Q: The target is a DUF4398 domain-containing protein from Fibrobacter sp., with this sequence: MRSSRHHLTLILAGTCILYLFSGCAKAPDQELAAAKAAFKAAQDAEADKYMVNNFQNVKKALEAAEAEITLQNGKFIGRNYAKAKQYIKSATDLATEITAEAPKAKEAMISQIKENLQLSKSMLKETAKEIKAASRSKGKKIIAEMKANLSAAESAAVQAAADFDAGNIQSASEKLGQVQRLIKKITDNLSSSGDNLM

The starting nanobody, numbered sequentially, is: QVQLQESGGGLVQAGGSLRLSCAASGNISSFLAMGWYRQAPGKEREFVASIIMRTITKYADSVKGRFTISRDNAKNTVYLQMNSLKPEDTAVYYCAVRQHWTLVGSTTADYWGQGTQVTVSS

Backbone model:
Amino acid sequence: MRSSRHHLTLILAGTCILYLFSGCAKAPDQELAAAKAAFKAAQDAEADKYMVNNFQNVKKALEAAEAEITLQNGKFIGRNYAKAKQYIKSATDLATEITAEAPKAKEAMISQIKENLQLSKSMLKETAKEIKAASRSKGKKIIAEMKANLSAAESAAVQAAADFDAGNIQSASEKLGQVQRLIKKITDNLSSSGDNLM
Amino acid sequence: QVQLQESGGGLVQAGGSLRLSCAASGNISSFLAMGWYRQAPGKEREFVASIIMRTITKYADSVKGRFTISRDNAKNTVYLQMNSLKPEDTAVYYCAVRQHWTLVGSTTADYWGQGTQVTVSS
């Protein structure tokens, strides 16, 4: 019975011969440098601000590539850079993609924040009117709670606008989320059934 | 969790009027954006109008001045009054609810109705 060991042995022997002649255990230093340049280009396109998760994945792939190269460089025999080359390719491909996409992602995020800043102003103004209208039908304690939440939401909206104007886009977005949550607490209190009428 | 039921669609002559209604089942806060989208044959779904709370409204440019969105929070119902209808208003109209507040350009929503057909003949 012919065994696949003979076929596998021939493939392994041929592969080892080729690696010994052509530098099959050569560290991929040029490919790593190119991936780092692609990462820099992604950062220059502001992907670290507007495509944060993908940017971090490029960074992790580069760190994994460097760690794998260091591991293989420390071996006396059996060096294999295939895994490092896979990390490098993944990093380069993703960095190139997010460099091309980052301007569009920036425009979309800025547009959304502008709309939410305007919406926040409108909602805070209407919420203040609704609290005033409810002051005759709601308990004094719940009105005080709604007013405190309104004041906190107004402060967060001012801070969100300031952060946006300063270029702190992610912080502005987070503060707009806080405004949304505080207004929701108020509107939930306004829509609760009239305990005062019972 | 939320179910939406549109009504009020139909066939109407150009220049006519229709009023769409969308009744929501379940507990809907006035904080959530409710709105209308439409999809004409062979076209992508597009934004028509939205409302948050009682008075905070947004309209697509193509319907501004002709359509009015309103909301009855006690009935969990949103209305779209459509006046001066044109053949290009022909579409399936969808009611939608959004949990995240963005008003313009979004084609996504958290809950969709089944749609109601509006046909405007010339």
């Amino acid at each position: 019975m012919r065994s696949s060991r003979h076929h596998l042995t021939l493939i392994l022997a041929g592969t080892c011969i080729l690696y010994l002649f052509s530098g099959c255990a050569k560290a991929p230093d040029q490919e790593l440098a190119a991936a780092k340049a692609a990462f820099k280009a992604a950062q220059d396109a502001e992907a670290d601000k507007y495509m944060v998760n993908n940017f971090q994945n490029v960074k992790k792939a580069l760190e994994a590539a460097e760690a794998e190269i260091t591991l293989q460089n420390g071996k006396f025999i059996g060096r294999n850079y295939a895994k490092a080359k896979q990390y490098i390719k993944s990093a380069t491909d993703l960095a190139t993609e997010i460099t091309a996409e980052a301007p569009k992602a920036k425009e979309a995020m800025i547009s959304q924040i502008k709309e939410n800043l305007q919406l926040s102003k409108s909602m805070l103004k209407e919420t203040a009117k609704e609290i005033k209208a409810a002051s005759r039908s709601k308990g004094k304690k719940i009105i005080a709670e709604m007013k405190a939440n309104l004041s906190a939401a107004e402060s967060a909206a001012v801070q969100a606008a300031a952060d946006f104007d300063a270029g702190n886009i992610q912080s502005a977005s987070e503060k707009l989320g806080q405004v949304q949550r505080l207004i929701k607490k108020i509107t939930d209190n306004l829509s609760s059934s009239g305990d005062n009428l019972m | 969790q939320v179910q939406l039921q549109e009504s009020g669609g139909g066939l109407v002559q150009a220049g006519g009027s229709l009023r769409l209604s969308c009744a929501a089942s379940g507990n809907i806060s006035s904080f959530l954006a409710m709105g209308w989208y439409r999809q004409a044959p062979g076209k992508e779904r597009e934004f028509v109008a939205s409302i948050i709370m009682r008075t905070i409204t947004k309209y697509a440019d193509s319907v501004k001045g002709r359509f009015t969105i309103s909301r009855d929070n006690a009935k969990n119902t949103v209305y779209l009054q459509m006046n001066s209808l044109k053949p290009e208003d022909t579409a399936v109209y969808y009611c939608a609810v959004r949990q995240h507040w963005t008003l313009v350009g979004s084609t996504t929503a958290d809950y969709w109705g089944q749609g109601t057909q509006v046909t405007v003949s010339s």

How does it sit?

A: It lies against target helices. Phe31 in CDR1 packs around Ile183, and Trp101 in CDR3 against Leu119 and Met123. CDR2 also covers Met123 and bonds with Glu126 and Glu130. Residues named here from 112 upward are the target's, and lower numbers are the binder's. All structures and outcomes are computational predictions, not measurements.

Q: What about histidine in place of Ser29, and isoleucine, serine and isoleucine in place of Phe31, Ile56 and Val104? Phe31 and Ile56 both contact Met123, while the others contribute little.

A: The variant ranks far worse, with no reliable pose. Lost hydrophobic contact may be responsible, so the starting design stays.

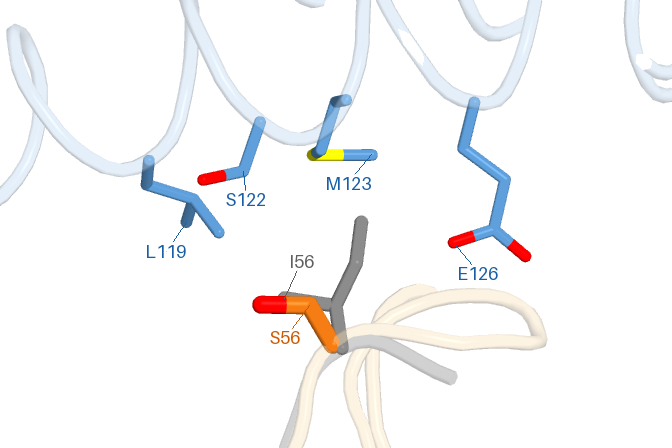
Serine in place of Ile56, overlaid on the earlier pose near Leu119, Ser122, Met123 and Glu126, with the old side chain gray, the new orange and target residues blue. These views use one predicted model apiece and draw its polar contacts as dashes; a bond that most other predictions lack is treated as absent in the text.

Q: Suppose isoleucine, valine and phenylalanine go in place of Phe31, Ile52 and Trp101, which all touch Met123?

A: The predicted effect is positive, making this the best design so far. The pose shifts and Ile31 loses contact, but Val52 still meets Leu119 and Met123. Phe101 packs there too, its backbone hydrogen-bonding to Gln112, Asn116 and Gln180. Smaller side chains may let the loops settle more closely.

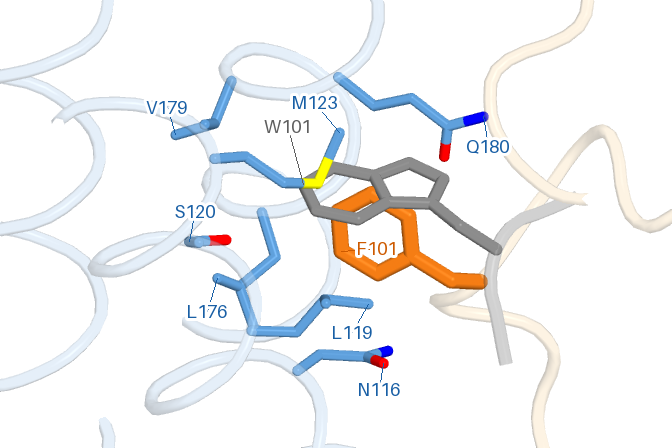
Phenylalanine in place of Trp101, near Asn116, Leu119, Met123 and Gln180.

Q: And arginine, glutamate, aspartate and tryptophan in place of Met53, Gln99, His100 and Phe101? Met53 packs around Met123, and the others contact Gln180.

A: This greatly underperforms in silico. Arg53 forms salt bridges with Glu126 and Glu130, but the pose moves, and Ser30, Leu32 and Arg54 lose contacts. Extra bulk at 53 or 101 may displace the loops.

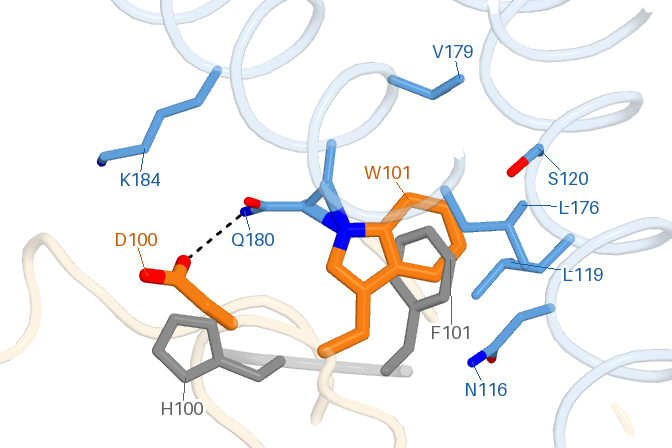
Tryptophan in place of Phe101 and aspartate in place of His100, near Leu119, Gln180 and Lys184.

Q: How about lysine, proline and asparagine in place of Arg54, Arg98 and Ser106? Arg54's backbone bonds to Glu126, Arg98 has no lasting contact, and Ser106 grazes Gln112.

A: It ranks about the same and is not kept. Lys54 retains the backbone bond, which needs no particular side chain, and rests against Glu130. The other two remain peripheral.

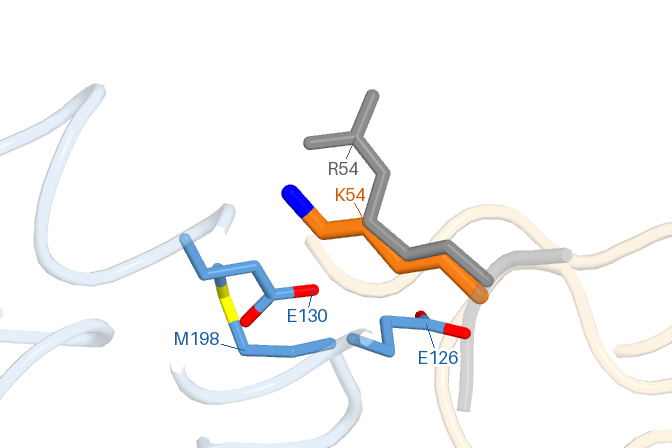
Lysine in place of Arg54, near Glu126 and Glu130.

Q: What of glycine, histidine, glutamate and tyrosine in place of Met53, Arg98, Gln99 and Thr102? Met53 lies across Met123 and Ile183, Arg98 is uninvolved, Gln99's backbone bonds to Gln180, and Thr102 touches Leu176.

A: Predicted affinity is higher, and all four carry forward. In a shifted pose, Tyr102 packs against Asn116, Leu176 and Gln180 and hydrogen-bonds to Leu176's backbone. The other three make little or no contact. The ring plausibly fills space that threonine cannot, though its contribution isn't isolated.

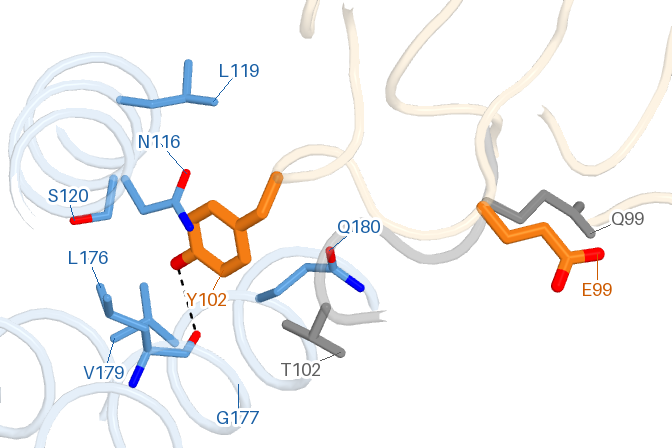
Tyrosine in place of Thr102 and glutamate in place of Gln99, near Asn116, Leu176 and Gln180, with the old binder overlaid on the new pose.

Q: Consider glycine, asparagine and alanine in place of Ser30, Leu32 and Ile56. Ser30 bonds to Lys184, Thr187 and Asp188, Leu32 packs beside it, and Ile56 covers Leu119, Ser122 and Met123.

A: The predicted effect is strongly negative. Gly30 and Asn32 disengage, and Ala56 hardly reaches the target. Weakening two loops at once probably costs too much.

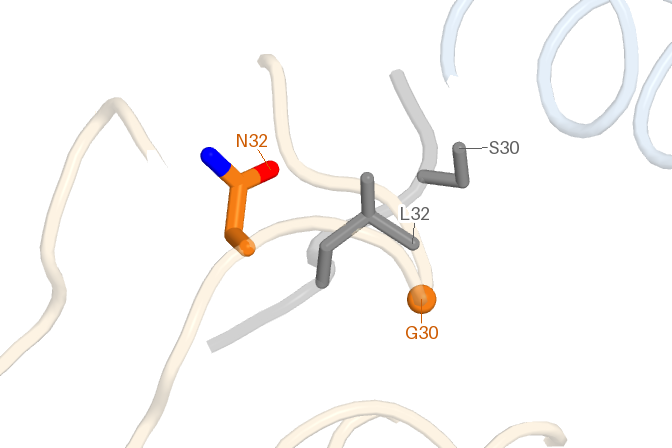
Glycine in place of Ser30 and asparagine in place of Leu32, with the old binder overlaid on the new pose and no target residue close enough to draw.

Q: What if tyrosine goes in place of both Ser29 and Arg54, aspartate in place of Thr55, and phenylalanine in place of Ile56? Ser29 bonds to Lys184, Arg54 and Thr55 hold Glu126, and Ile56 packs on Met123.

A: It ranks far worse, and no dependable pose emerges. Removing Arg54's salt bridge to Glu130 while adding an acid beside Glu126 may create repulsion, and the rings may crowd the helix.

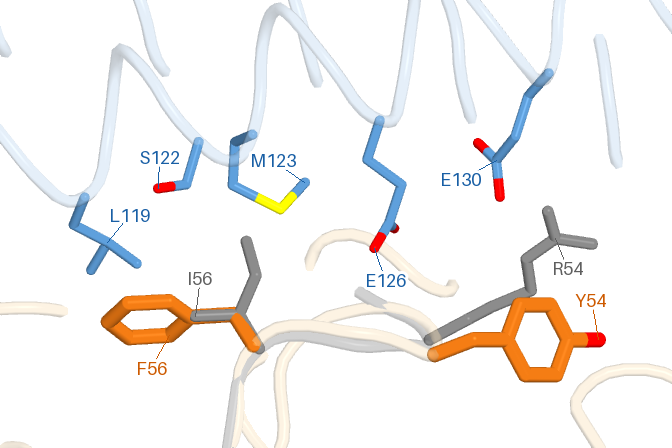
Phenylalanine in place of Ile56 and tyrosine in place of Arg54, overlaid on the earlier pose near Met123, Glu126 and Glu130.

Q: And threonine in place of both Gly53 and Arg54, tyrosine in place of Ile56, and proline in place of Tyr102? The first three sit around Met123 and Glu126, and Tyr102 against Leu176.

A: This is computed to be highly unfavorable, with the placement uncertain. Proline has neither tyrosine's reach nor a backbone hydrogen to donate, though the CDR2 mutations could matter as much.

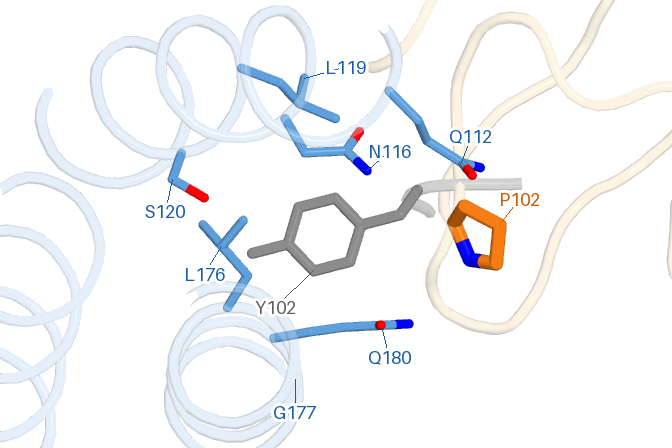
Proline in place of Tyr102, near Asn116, Leu176 and Gln180.

Q: How do tyrosine, alanine, tryptophan and lysine fare in place of Leu32, Val52, Arg54 and Tyr102? Those contact Lys184, Leu119, Glu130 and Leu176, respectively.

A: Predicted affinity is much lower. The pose shifts and Trp54 packs broadly, but Ala52 and Lys102 only brush the target. New contacts at the edge apparently cannot replace central packing.

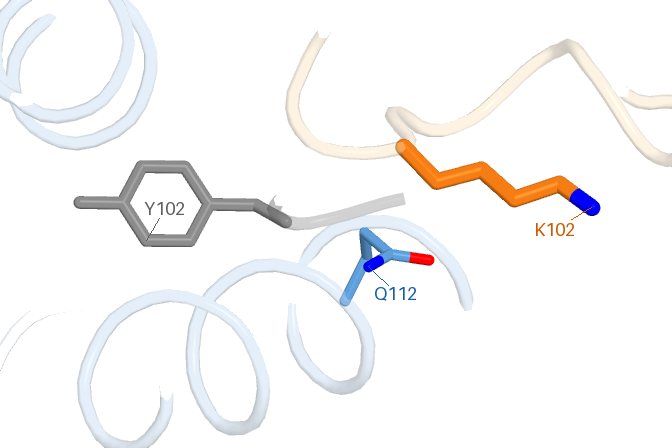
Lysine in place of Tyr102, near Gln112, with the old binder overlaid on the new pose.

Q: What about methionine, leucine, aspartate and phenylalanine in place of Leu32, Lys58, His100 and Tyr102? Leu32 touches Lys184, Lys58 pairs with Glu115, His100 bonds to Gln180, and Tyr102 to Leu176's backbone.

A: The predicted effect is roughly neutral, so nothing carries forward. Met32 packs much as leucine does, Asp100 keeps the Gln180 bond, and Leu58 gives up the salt bridge. Phe102 preserves the packing without the hydrogen bond, hinting that the ring matters more than its hydroxyl.

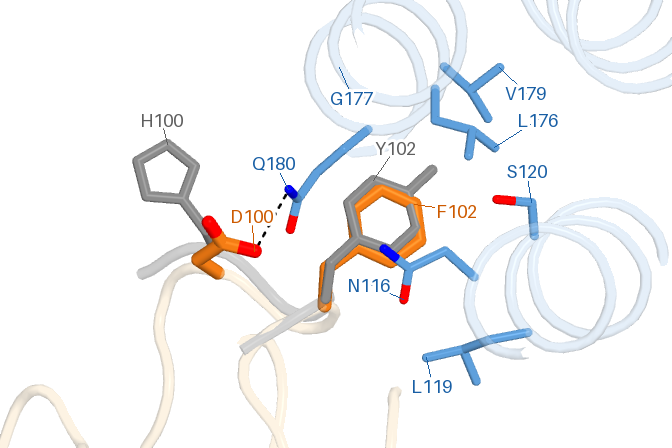
Phenylalanine in place of Tyr102 and aspartate in place of His100, near Asn116, Leu176 and Gln180.

Q: Take valine, leucine, aspartate and arginine in place of Ile56, Lys58, His100 and Gly105. The first three contact Met123, Glu115 and Gln180, respectively, while Gly105 contacts nothing consistently.

A: This outperforms the best design so far in silico and replaces it. Arg105 takes over the Glu115 salt bridge, Leu58 packs against that glutamate, and Val56 and Asp100 keep their partners. Tyr102 gains Leu119, although CDR1 loses hydrogen bonds. Since the previous variant also has Leu58 and Asp100, Arg105 or Val56 may make the difference.

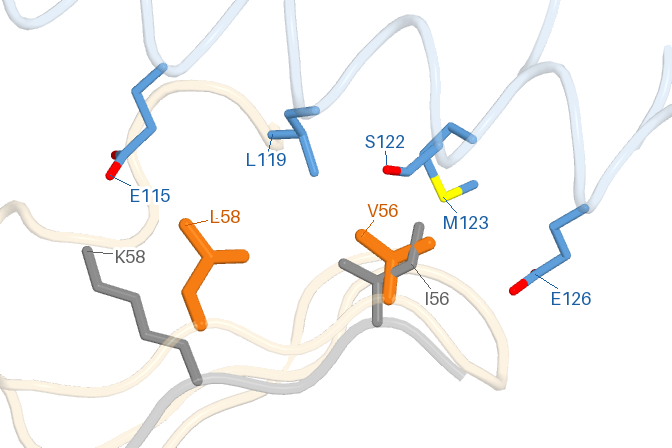
Valine in place of Ile56 and leucine in place of Lys58, near Glu115, Leu119 and Met123.

Q: And glutamine, leucine, glutamate and threonine in place of Leu32, Val52, Gly53 and Asp100? Leu32 and Gly53 skim the target, Val52 packs on Leu119 and Met123, and Asp100 bonds to Gln180.

A: The variant ranks much worse and has no trustworthy pose. Glu53 may repel Glu126, and leucine may fit poorly at 52.

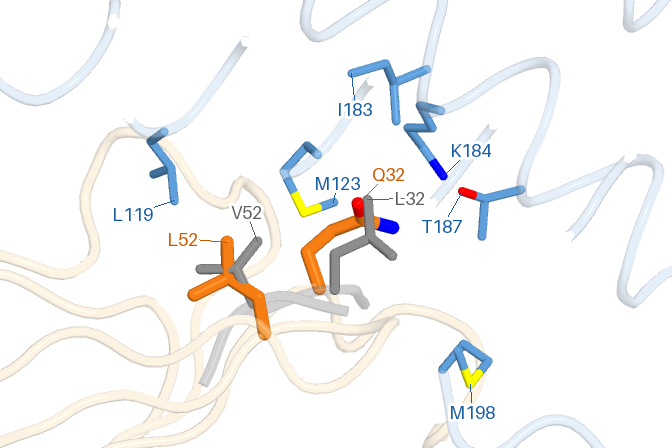
Leucine in place of Val52 and glutamine in place of Leu32, near Leu119, Met123 and Lys184.

Q: Suppose glutamine goes in place of Val52, leucine in place of Phe101, and lysine in place of both Tyr102 and Arg105? The first three all touch Leu119, and Arg105 pairs with Glu115.

A: The predicted effect is sharply negative, with no convincing placement. Losing both rings and putting polar groups against Leu119 probably undermines the hydrophobic center.

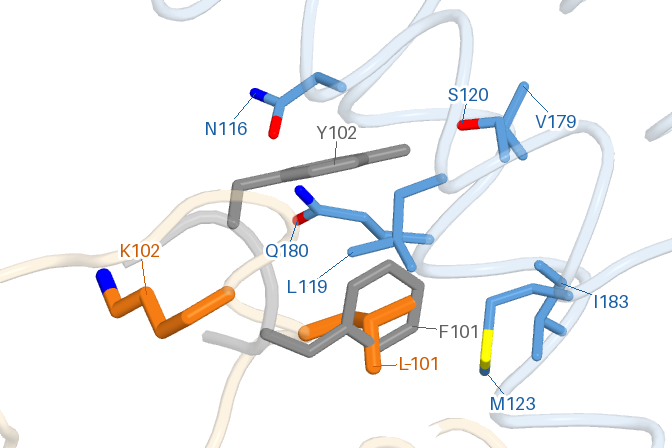
Lysine in place of Tyr102 and leucine in place of Phe101, near Leu119, Gln180 and Ile183.

Q: What of arginine, tyrosine and threonine in place of Leu58, Glu99 and Tyr102? Leu58 touches Glu115, Glu99's backbone bonds to Lys184, and Tyr102 spans Leu119 and Leu176.

A: It ranks worse. Arg58 forms a salt bridge with Glu115 and Tyr99's backbone bonds to Gln180, but Thr102 reaches neither leucine. That lost packing is a likely cause.

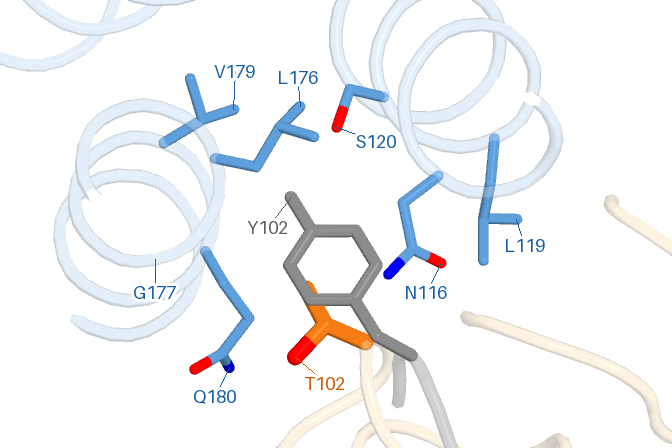
Threonine in place of Tyr102, near Asn116, Leu119, Leu176 and Gln180.

Q: How about serine, leucine, tryptophan and lysine in place of Asp100, Phe101, Tyr102 and Arg105? The first three contact Gln180, Phe101 also reaches Leu119 and Ile183, and Arg105 holds Glu115.

A: Predicted affinity is far lower. Ser100 keeps its hydrogen bond and Trp102 packs widely, but Leu101 loses Leu119 and Ile183, and Lys105 forms no salt bridge. Those losses seem to outweigh anything the larger ring adds.

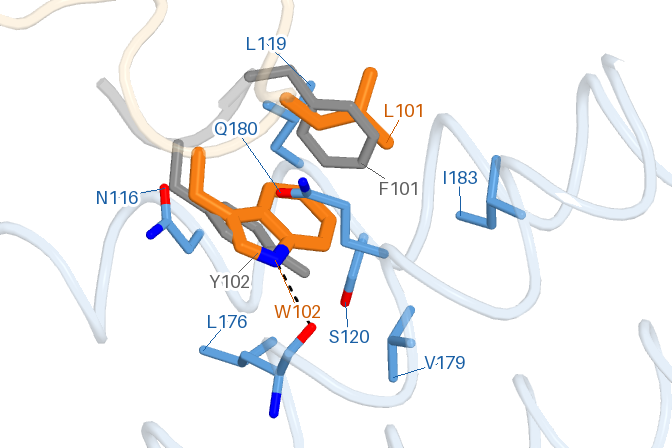
Tryptophan in place of Tyr102 and leucine in place of Phe101, near Leu119, Leu176 and Ile183.

Q: And tyrosine in place of Leu32, with serine in place of both Gly53 and Val56? The first two make glancing contacts, while Val56 covers Leu119, Ser122 and Met123.

A: It underperforms badly in silico. Tyr32 hydrogen-bonds to Asp188 and Ser53 to Glu126, but Ser56 scarcely touches the helix and Phe101 leaves Leu119. Exposed hydrogen bonds, which compete with water, probably cannot repay the lost hydrophobic contact.

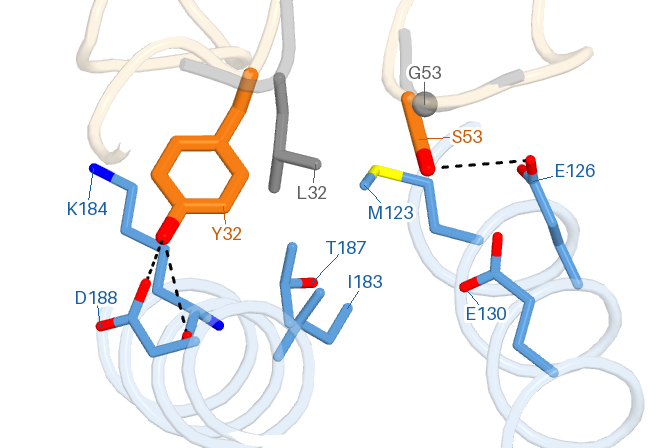
Tyrosine in place of Leu32 and serine in place of Gly53, near Glu126, Lys184 and Asp188.

Q: Which design is best overall?

A: The variant that introduces Val56, Leu58, Asp100 and Arg105. It ranks far better than the start and has a confidently predicted interface. Its sequence is: QVQLQESGGGLVQAGGSLRLSCAASGNISSILAMGWYRQAPGKEREFVASIVGRTVTLYADSVKGRFTISRDNAKNTVYLQMNSLKPEDTAVYYCAVHEDFYLVRSTTADYWGQGTQVTVSS

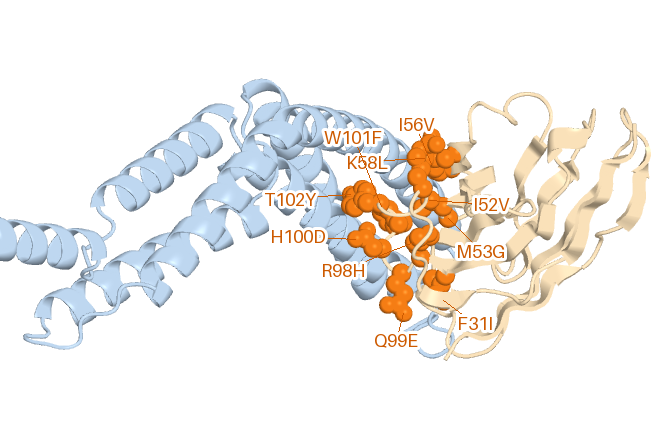
The final complex, with the target pale blue, the binder pale orange and side chains that differ from the start as orange spheres.

Q: What does this target want from a binder?

A: The predictions favor compact, branched hydrophobic side chains at 52 and 56 over Leu119 and Met123, phenylalanine at 101 reaching Ile183, and an aromatic ring, such as tyrosine's, at 102 against Leu176. Around that center they favor Arg105 pairing with Glu115, a hydrogen-bonding side chain at 100 for Gln180, and Thr55 and the backbone at 54 holding Glu126.

They disfavor variants with tiny, polar or aromatic residues at 56, without the ring at 101 or 102, or with new charges at 53. Because the mutations come in groups, these preferences are inferences, but the recurring pattern is that added contacts at the rim do not make up for lost central packing.